# Nanobody variants against a Bacillaceae DUF2777 protein

The target was a DUF2777 domain-containing protein from Bacillaceae, possibly just one domain of it.

Target sequence: MNLQHRLRTMSEQKRSYTLGSVEYINDQWIFFDDENEEASLLEELVDREIEVYTMNTWQKGLFNADGLVKLPDYYYKLQHGDCIRVSKTLPYAYSELLNQLPDTLFLEYTKFLNQLSYSLYDCIYCHNMMLYVPAHSEYKGVNFITYDNNESICSVQHHFQRGLQTKDRFEFTMTSGKRAIFTHS

Starting nanobody (both chains numbered sequentially): QVQLVETGGGLVQAGGSLRLSCAASGNIFGIRRTGWYRQAPGKQRELVAAITRRGRQFYADSVQGRFTISRDNAKNAVYLQMNSLTPEDTAVYFCNARFRDGDDPYRALGYWGQGTQVTVSS

The two are predicted to dock like this:
């Protein structure tokens, strides 16, 4: 497996963006996050890469102060009601857990997770024991991952073994009461 | 589909009051933020007030203290109580409802009512 397959997999994941709209209210730009039902000052996104829907397509740019977005060819001035989306960031412990999976395991795990209707970007909590284990020894432990796809919650126990043996077992429990198991060695 | 119907507009004297109603019907699953916008002749549409599903309210400074937005989840309705009206409040008022999940721009823009005329005479 190569890095391009992993990057493609990440780009194909659902719910990879926080989608919302902007309004100019009381001399301030407000970002309404319709997915999480929150509102925040748009200035909190200064210097972040965002996408604005304009000219019938999503255009990527860098948000500047005062409602300006630096697009490849020009500065776009935000208008009332414009739709924007911001790439989600993964929790640090979870991002590191994914990076520590071999590429084949990453791809197969992702396929299994997607078949259960969850995205890699649905992670809301991760306790990554692999961050605390000394390198260069036989070790095992359990990671805990929680996913929320806006319809249901899935709790995952990731039982791992590293060293002479490499084994992974993912136990999924969903709020419906369904359970699933994915193993890899 | 979500359908939005505004009612409560009309002609009123300056200093008077009106209550606008916006009733939502159809597939209301996923409706989150709703709001009232207005558009005066020759001007761009502007946000007047917004309310989230959880009841958090936002107001334009021009109406702060005079207008109150509220939400009745049992009736799937949103209201705008408009007090101390002035001729500058004359506009077509639109109801808008936003959805939580949509990479589709049309769903992200939400649904609009057809609008109701408010005219404030001096």
């Amino acid at each position: 497996m190569n890095l391009q397959h992993r990057l493609r997999t990440m780009s194909e994941q659902k719910r990879s963006y926080t989608l919302g709209s902007v309004e100019y209210i009381n001399d301030q730009w407000i970002f309404f996050d319709d997915e999480n039902e929150e509102a925040s000052l748009l200035e909190e996104l200064v210097d972040r890469e965002i996408e604005v829907y304009t000219m019938n397509t999503w255009q990527k740019g860098l948000f500047n102060a005062d409602g300006l977005v630096k697009l490849p060819d020009y500065y776009y001035k935000l208008q009332h009601g414009d739709c924007i989306r911001v790439s989600k960031t993964l929790p640090y412990a979870y991002s590191e857990l994914l990076n520590q999976l071999p590429d084949t395991l990453f791809l197969e795990y992702t396929k299994f997770l997607n078949q259960l209707s969850y995205s890699l970007y649905d992670c809301i909590y991760c306790h990554n024991m692999m961050l605390y284990v000394p390198a260069h020894s036989e070790y095992k432990g359990v990671n805990f991952i929680t996913y929320d796809n806006n319809e249901s919650i899935c709790s995952v126990q990731h039982h791992f073994q590293r060293g002479l043996q490499t084994k992974d077992r993912f136990e999924f429990t969903m709020t419906s009461g369904k359970r699933a198991i994915f193993t890899h060695s | 589909q979500v359908q939005l119907v505004e009612t409560g507009g009309g002609l009123v004297q300056a200093g008077g009051s009106l209550r606008l109603s916006c009733a939502a019907s159809g597939n209301i699953f996923g409706i989150r933020r709703t709001g009232w916008y207005r558009q005066a002749p020759g001007k761009q549409r502007e946000l007047v007030a917004a309310i989230t599903r959880r009841g958090r309210q936002f107001y334009a400074d021009s109406v702060q203290g005079r207008f109150t937005i509220s939400r009745d989840n049992a009736k799937n309705a949103v209201y705008l109580q408009m007090n101390s009206l002035t001729p500058e409040d004359t506009a077509v008022y639109f109801c808008n409802a936003r959805f939580r999940d949509g990479d589709d721009p049309y769903r992200a823009l939400g649904y609009w009512g057809q609008g109701t005329q408010v005219t404030v005479s001096s």

Every structure and binding outcome here came from computational prediction rather than measurement.

## CDR3 and CDR2 against the target's strands

The first variant combined A108L and G110A in CDR3. Binder Ala108 had rested against target Leu19, while Gly110 had no steady contact. Carrying both changes, the binder was predicted to attach more firmly, and this became the running best. Leu108 reached target Leu19, Gly20 and Cys83, whereas Ala110 stayed off the target. A larger hydrophobic side chain plausibly covered this strand surface better, though the pair could not separate the two effects.

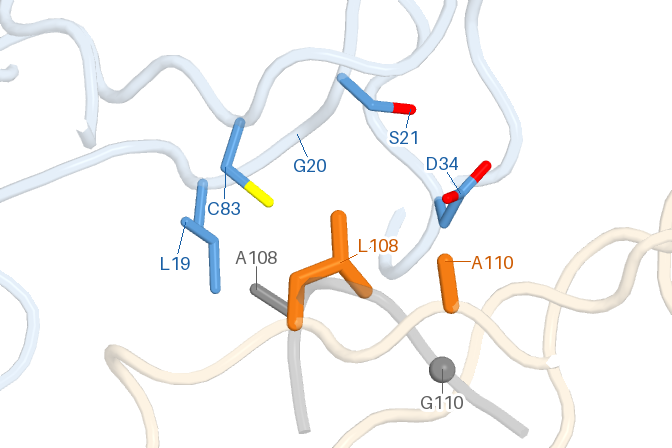
A108L and G110A near target Leu19, Gly20, Ser21, Asp34 and Cys83, with old side chains gray, new ones orange and target residues blue. Throughout, dashed lines are the polar contacts of just the one model drawn; the text follows the consensus of the predictions, so the two can differ.

R56V replaced a CDR2 arginine that only grazed target Glu37, Glu38 and Ala39. Given this change, the binder was expected to bind about as well, so the running best stood. Val56 just brushed Glu37, suggesting that the arginine's charge had contributed little despite its acidic neighbors.

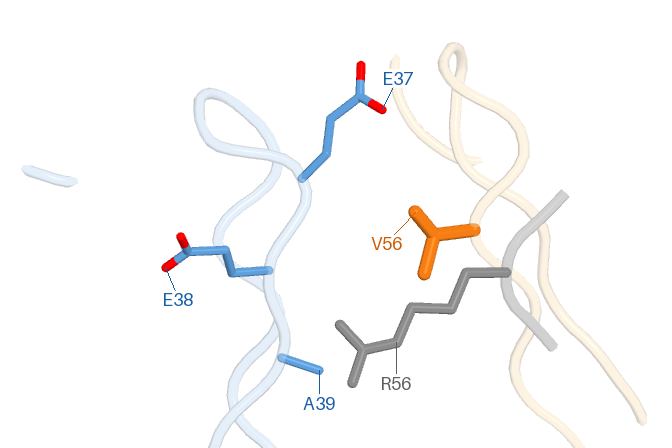
R56V beside target Glu37, Glu38 and Ala39.

Y106T removed a CDR3 tyrosine that hydrogen-bonded to the backbone of target Arg15. As a variant of the running best, it was an about equally effective binder in the model and was not kept. Thr106 made only glancing contact with target Tyr53, so that hydrogen bond seemed dispensable.

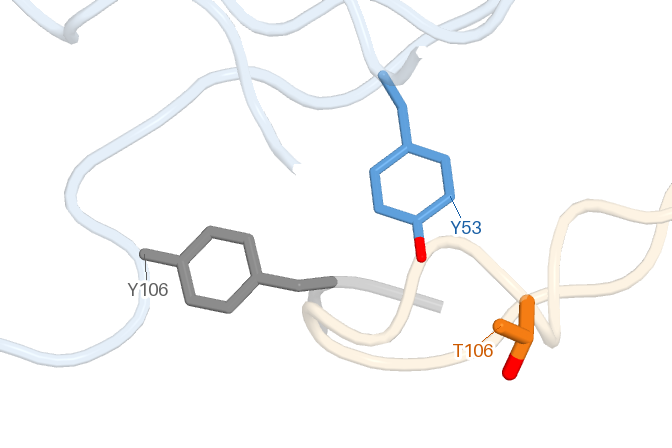
Y106T near target Tyr53, with the old binder laid onto the new pose.

T52S in CDR2 came with R107G in CDR3. Binder Thr52 had packed against and hydrogen-bonded to target Glu37, and Arg107 had skimmed target Leu19. With these changes, predicted binding came out weaker than for the running best. No reliable pose emerged. Losing threonine's methyl group or loosening CDR3 with glycine could each have been responsible.

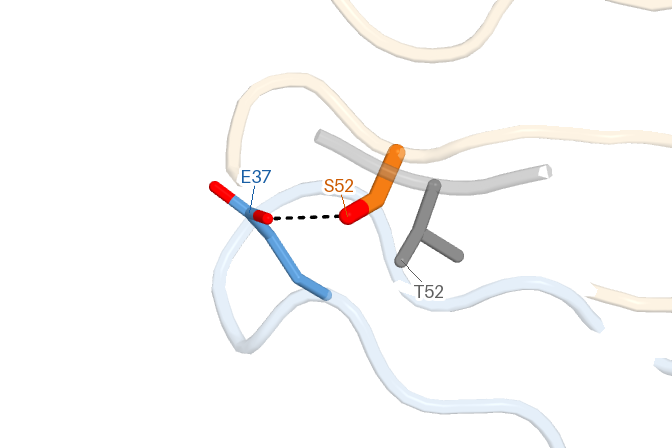
T52S beside target Glu37.

R56E and L108K altered the binder arginine near target Glu37 and the leucine lying on target Leu19, Gly20 and Cys83. Carrying them, the binder was predicted to attach far less firmly, and it could not be placed with confidence. Glutamate may have been repelled by the acidic strand, and lysine brought a charge to a largely nonpolar patch. Either could explain the loss.

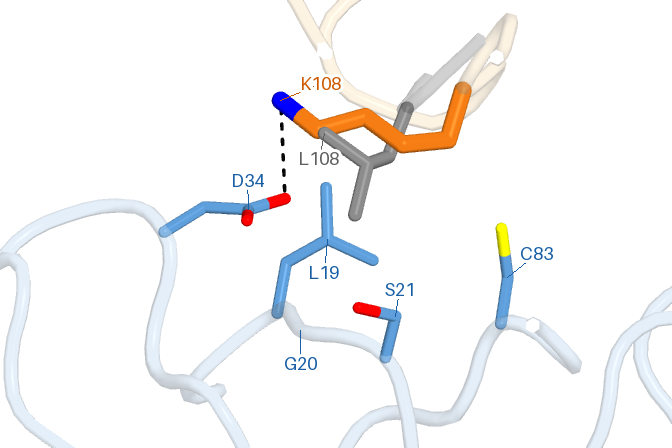
L108K among target Leu19, Gly20, Ser21, Asp34 and Cys83.

R107Y changed only the CDR3 arginine that skimmed target Leu19. Given tyrosine there, the binder was expected to bind better, and it became the running best. Tyr107 packed against target Tyr53, and binder Asp104 gained a hydrogen bond to the backbone of target Arg15. An aromatic ring probably suited that aromatic neighbor better than the flexible, charged arginine had.

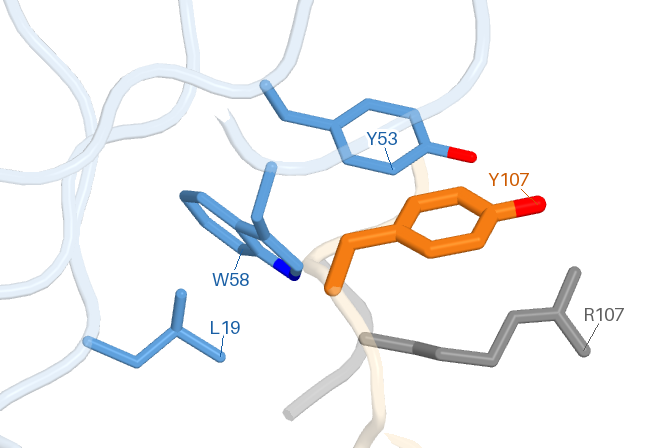
R107Y near target Leu19, Tyr53 and Trp58.

L108G stripped away the binder side chain covering target Leu19, Gly20 and Cys83. This variant was a far weaker predicted binder than the running best and was dropped. Gly108 held no steady contact, and binder Asp104 lost its hydrogen bond. This single change supported a need for hydrophobic bulk at 108, although glycine's flexibility may also have hurt.

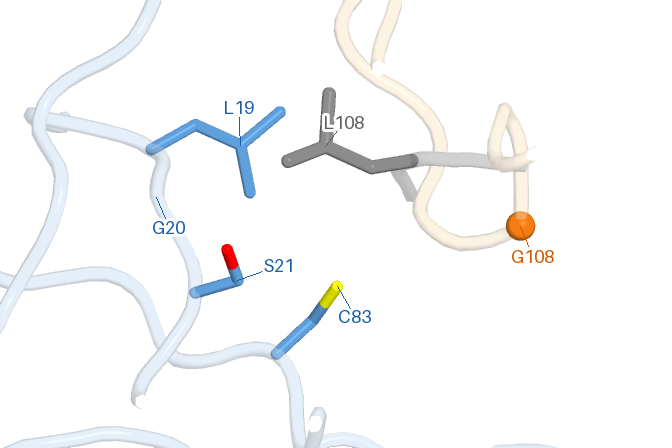
L108G over target Leu19, Gly20, Ser21 and Cys83.

## CDR1 and the acidic loop, with changes in CDR2 and CDR3

R32N in CDR1 was paired with Y59V in CDR2. Binder Arg32 had lain against target Asp34 and formed a salt bridge with Glu35, while Tyr59 made a backbone hydrogen bond with target Asn26. With the pair, computed binding came out far weaker than for the running best, leaving no trustworthy pose. Neutral asparagine could not have kept the salt bridge, but valine may have contributed too.

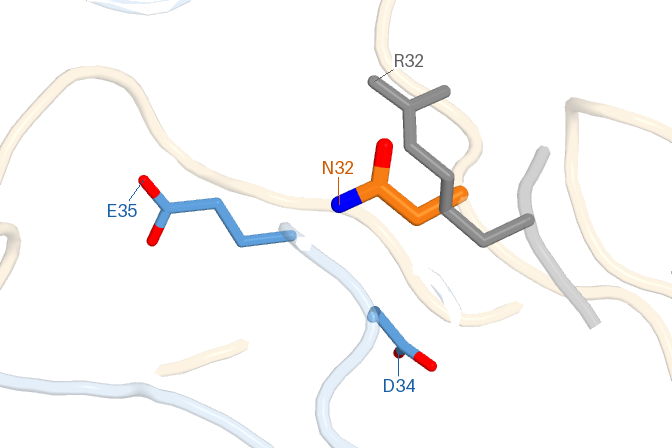
R32N beside target Asp34 and Glu35.

R32K and D104S changed the same arginine, facing target Asp34 and Glu35, and the CDR3 aspartate bonded to target Arg15's backbone. Carrying both, the binder was predicted to attach less firmly, and neither was kept. Lys32 hardly reached Asp34, and Ser104 had no steady contact. Arginine's longer reach and broader charged group may have mattered, but so might the lost Asp104 bond.

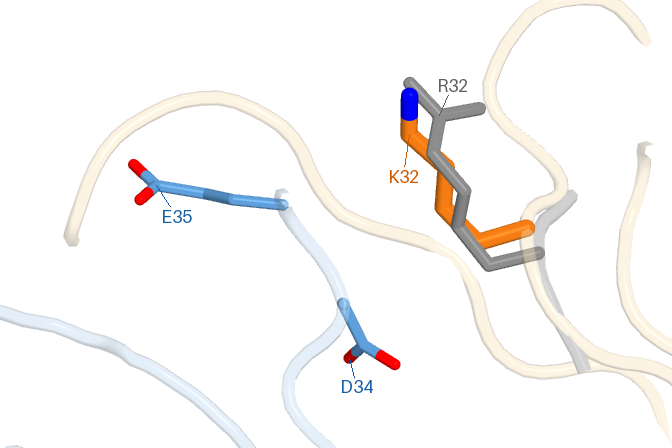
R32K beside target Asp34 and Glu35.

R33E reversed the charge of a CDR1 arginine that hydrogen-bonded to target Ser21, packed against Phe32 and Asp34, and formed a salt bridge with Asp34. Given this change, the binder was expected to bind far worse, and no dependable pose was found. Glutamate would have faced the target's Asp34 and nearby Glu23, making repulsion a likely factor.

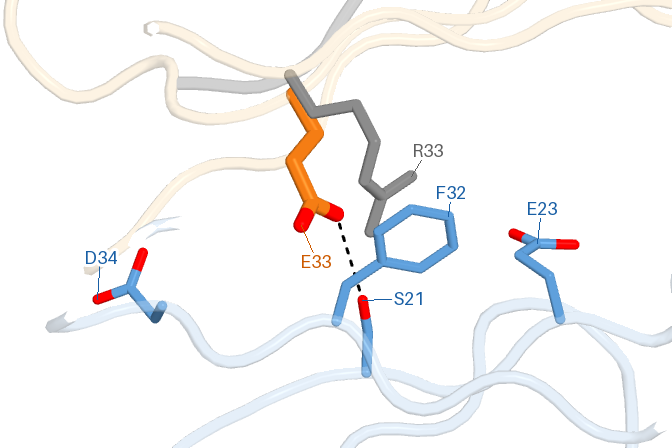
R33E among target Ser21, Glu23, Phe32 and Asp34.

F58A and Y107N removed two binder rings: Phe58 in CDR2, against target Phe32 and Ala39, and Tyr107, against target Tyr53. The variant was a far weaker predicted binder than the running best, and its placement was uncertain. Lost aromatic packing was the likely cause, though each ring's share remained unknown.

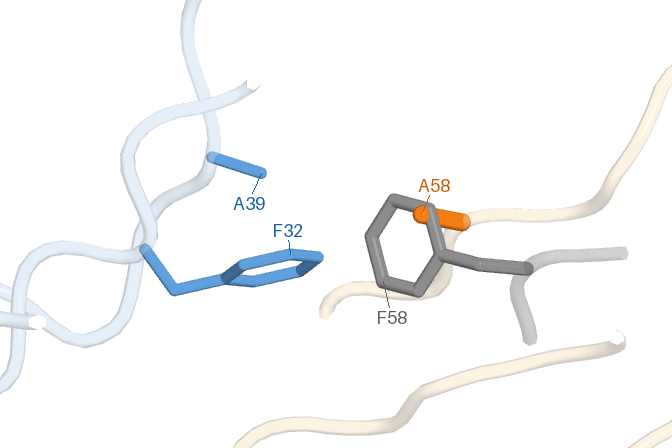
F58A near target Phe32 and Ala39.

R32W and R53L replaced the binder arginine at target Asp34 and Glu35 and a CDR2 arginine that made a backbone hydrogen bond with target Glu37. With these changes, modelled binding came out far weaker than for the running best, without a convincing pose. Trading two positive charges for hydrophobic groups probably suited this acidic stretch poorly.

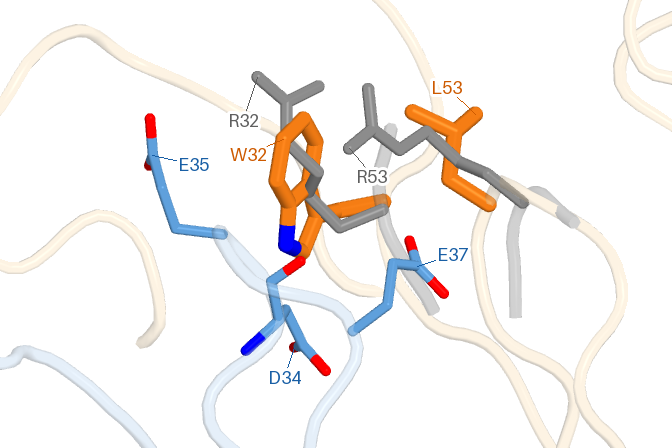
R32W and R53L near target Asp34, Glu35 and Glu37.

R33G deleted the binder side chain that contacted target Ser21, Phe32 and Asp34. Carrying it, the binder was predicted to attach far less firmly, so the running best stood. Gly33 made no steady contact. Binder Arg98 moved against Ser21, and Arg100 and Leu108 met Asp34, without making up the loss. Since glycine adds no repelling charge, arginine's own contacts appeared to matter.

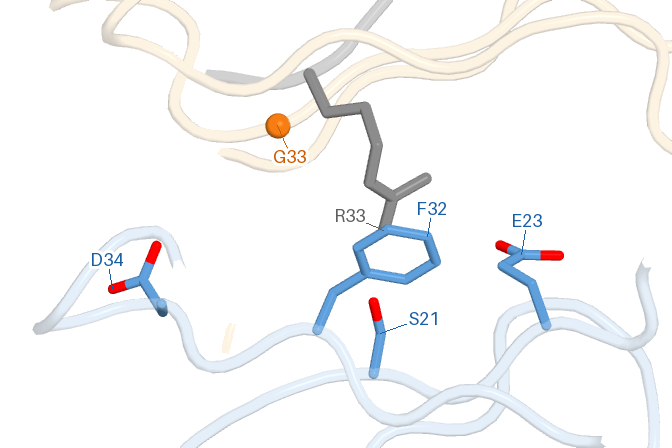
R33G among target Ser21, Glu23, Phe32 and Asp34.

## The surface around target Gly81 and Glu23

Y59D in CDR2 came with R98I in CDR3. Binder Tyr59 had its backbone hydrogen bond with target Asn26, and Arg98 hydrogen-bonded to the backbone of target Gly81. Given both changes, the binder was expected to bind better, and it became the running best. Ile98 packed against Gly81, while Asp59 had no steady contact. Binder Tyr37 gained contact with target His80, Arg33 switched its salt bridge from target Asp34 to Glu23, and Arg32 paired with Asp34. Isoleucine may have fitted snugly over the glycine, but neither change was tested alone.

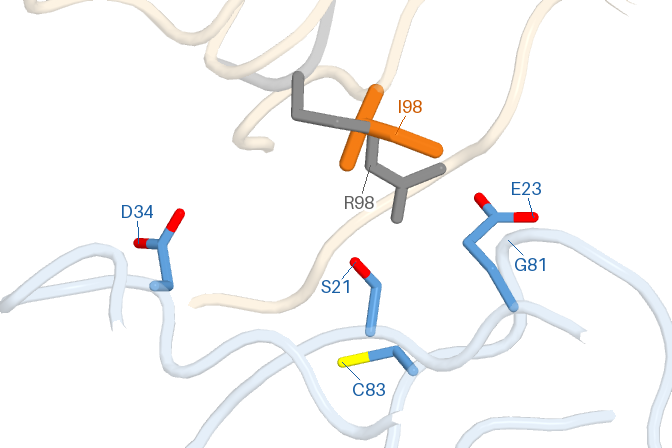
R98I near target Ser21, Glu23, Asp34, Gly81 and Cys83.

R33E was then tried in this background, where binder Arg33 hydrogen-bonded to target Ser21, lay against Phe32 and formed a salt bridge with Glu23. As a variant of the running best, it was a far weaker predicted binder, with no reliable pose. Whichever acid the arginine paired with, reversing its charge probably turned attraction into repulsion.

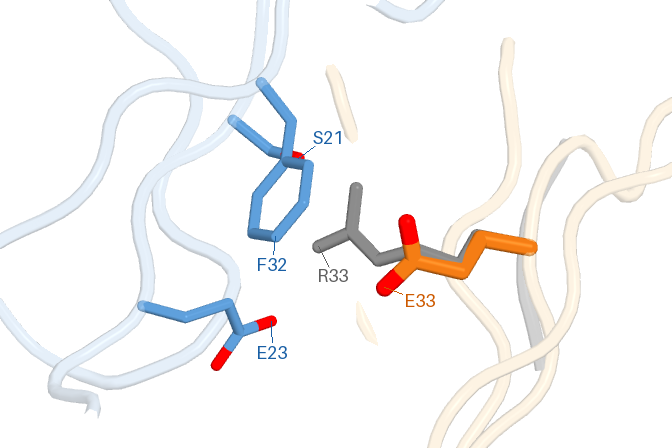
R33E near target Ser21, Glu23 and Phe32, with the variant laid onto the earlier design's pose.

## The whole interface

The best design overall carried Y59D, R98I, R107Y, A108L and G110A. It was predicted to bind far better than the starting nanobody, with moderate confidence in its modelled interface.

Final sequence: QVQLVETGGGLVQAGGSLRLSCAASGNIFGIRRTGWYRQAPGKQRELVAAITRRGRQFDADSVQGRFTISRDNAKNAVYLQMNSLTPEDTAVYFCNAIFRDGDDPYYLLAYWGQGTQVTVSS

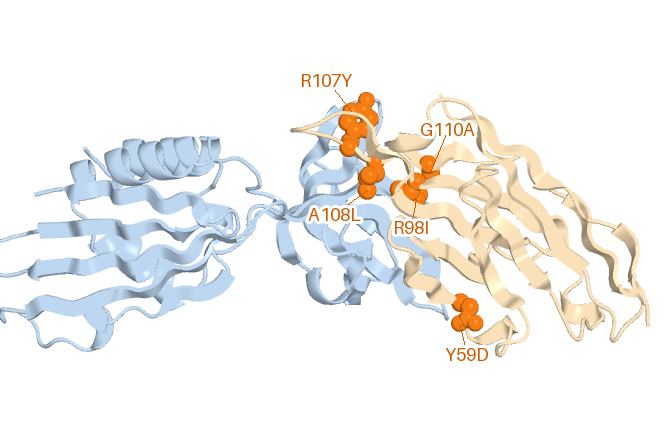
The final complex, with the target pale blue, the binder pale orange and side chains that differ from the start as orange spheres.

The predictions favored positive charge toward the target's acids and hydrophobic packing on its strands. The clearest evidence was for three binder positions: arginine at 33 against target Ser21, Glu23 and Phe32; leucine at 108 over target Leu19, Gly20 and Cys83; and an aromatic tyrosine at 107, which finally met target Tyr53 and Trp58.

Paired changes gave more tentative support to binder Arg32 near target Asp34, Thr52 at Glu37, Phe58 on Phe32 and Ile98 on Gly81. Binder positions 56 and 106 tolerated valine and threonine when tested. The predictions argued against glutamate or glycine at 33 and glycine at 108, and less directly against charging position 108, removing the aromatic rings or stripping positive charge from beside the acidic loop.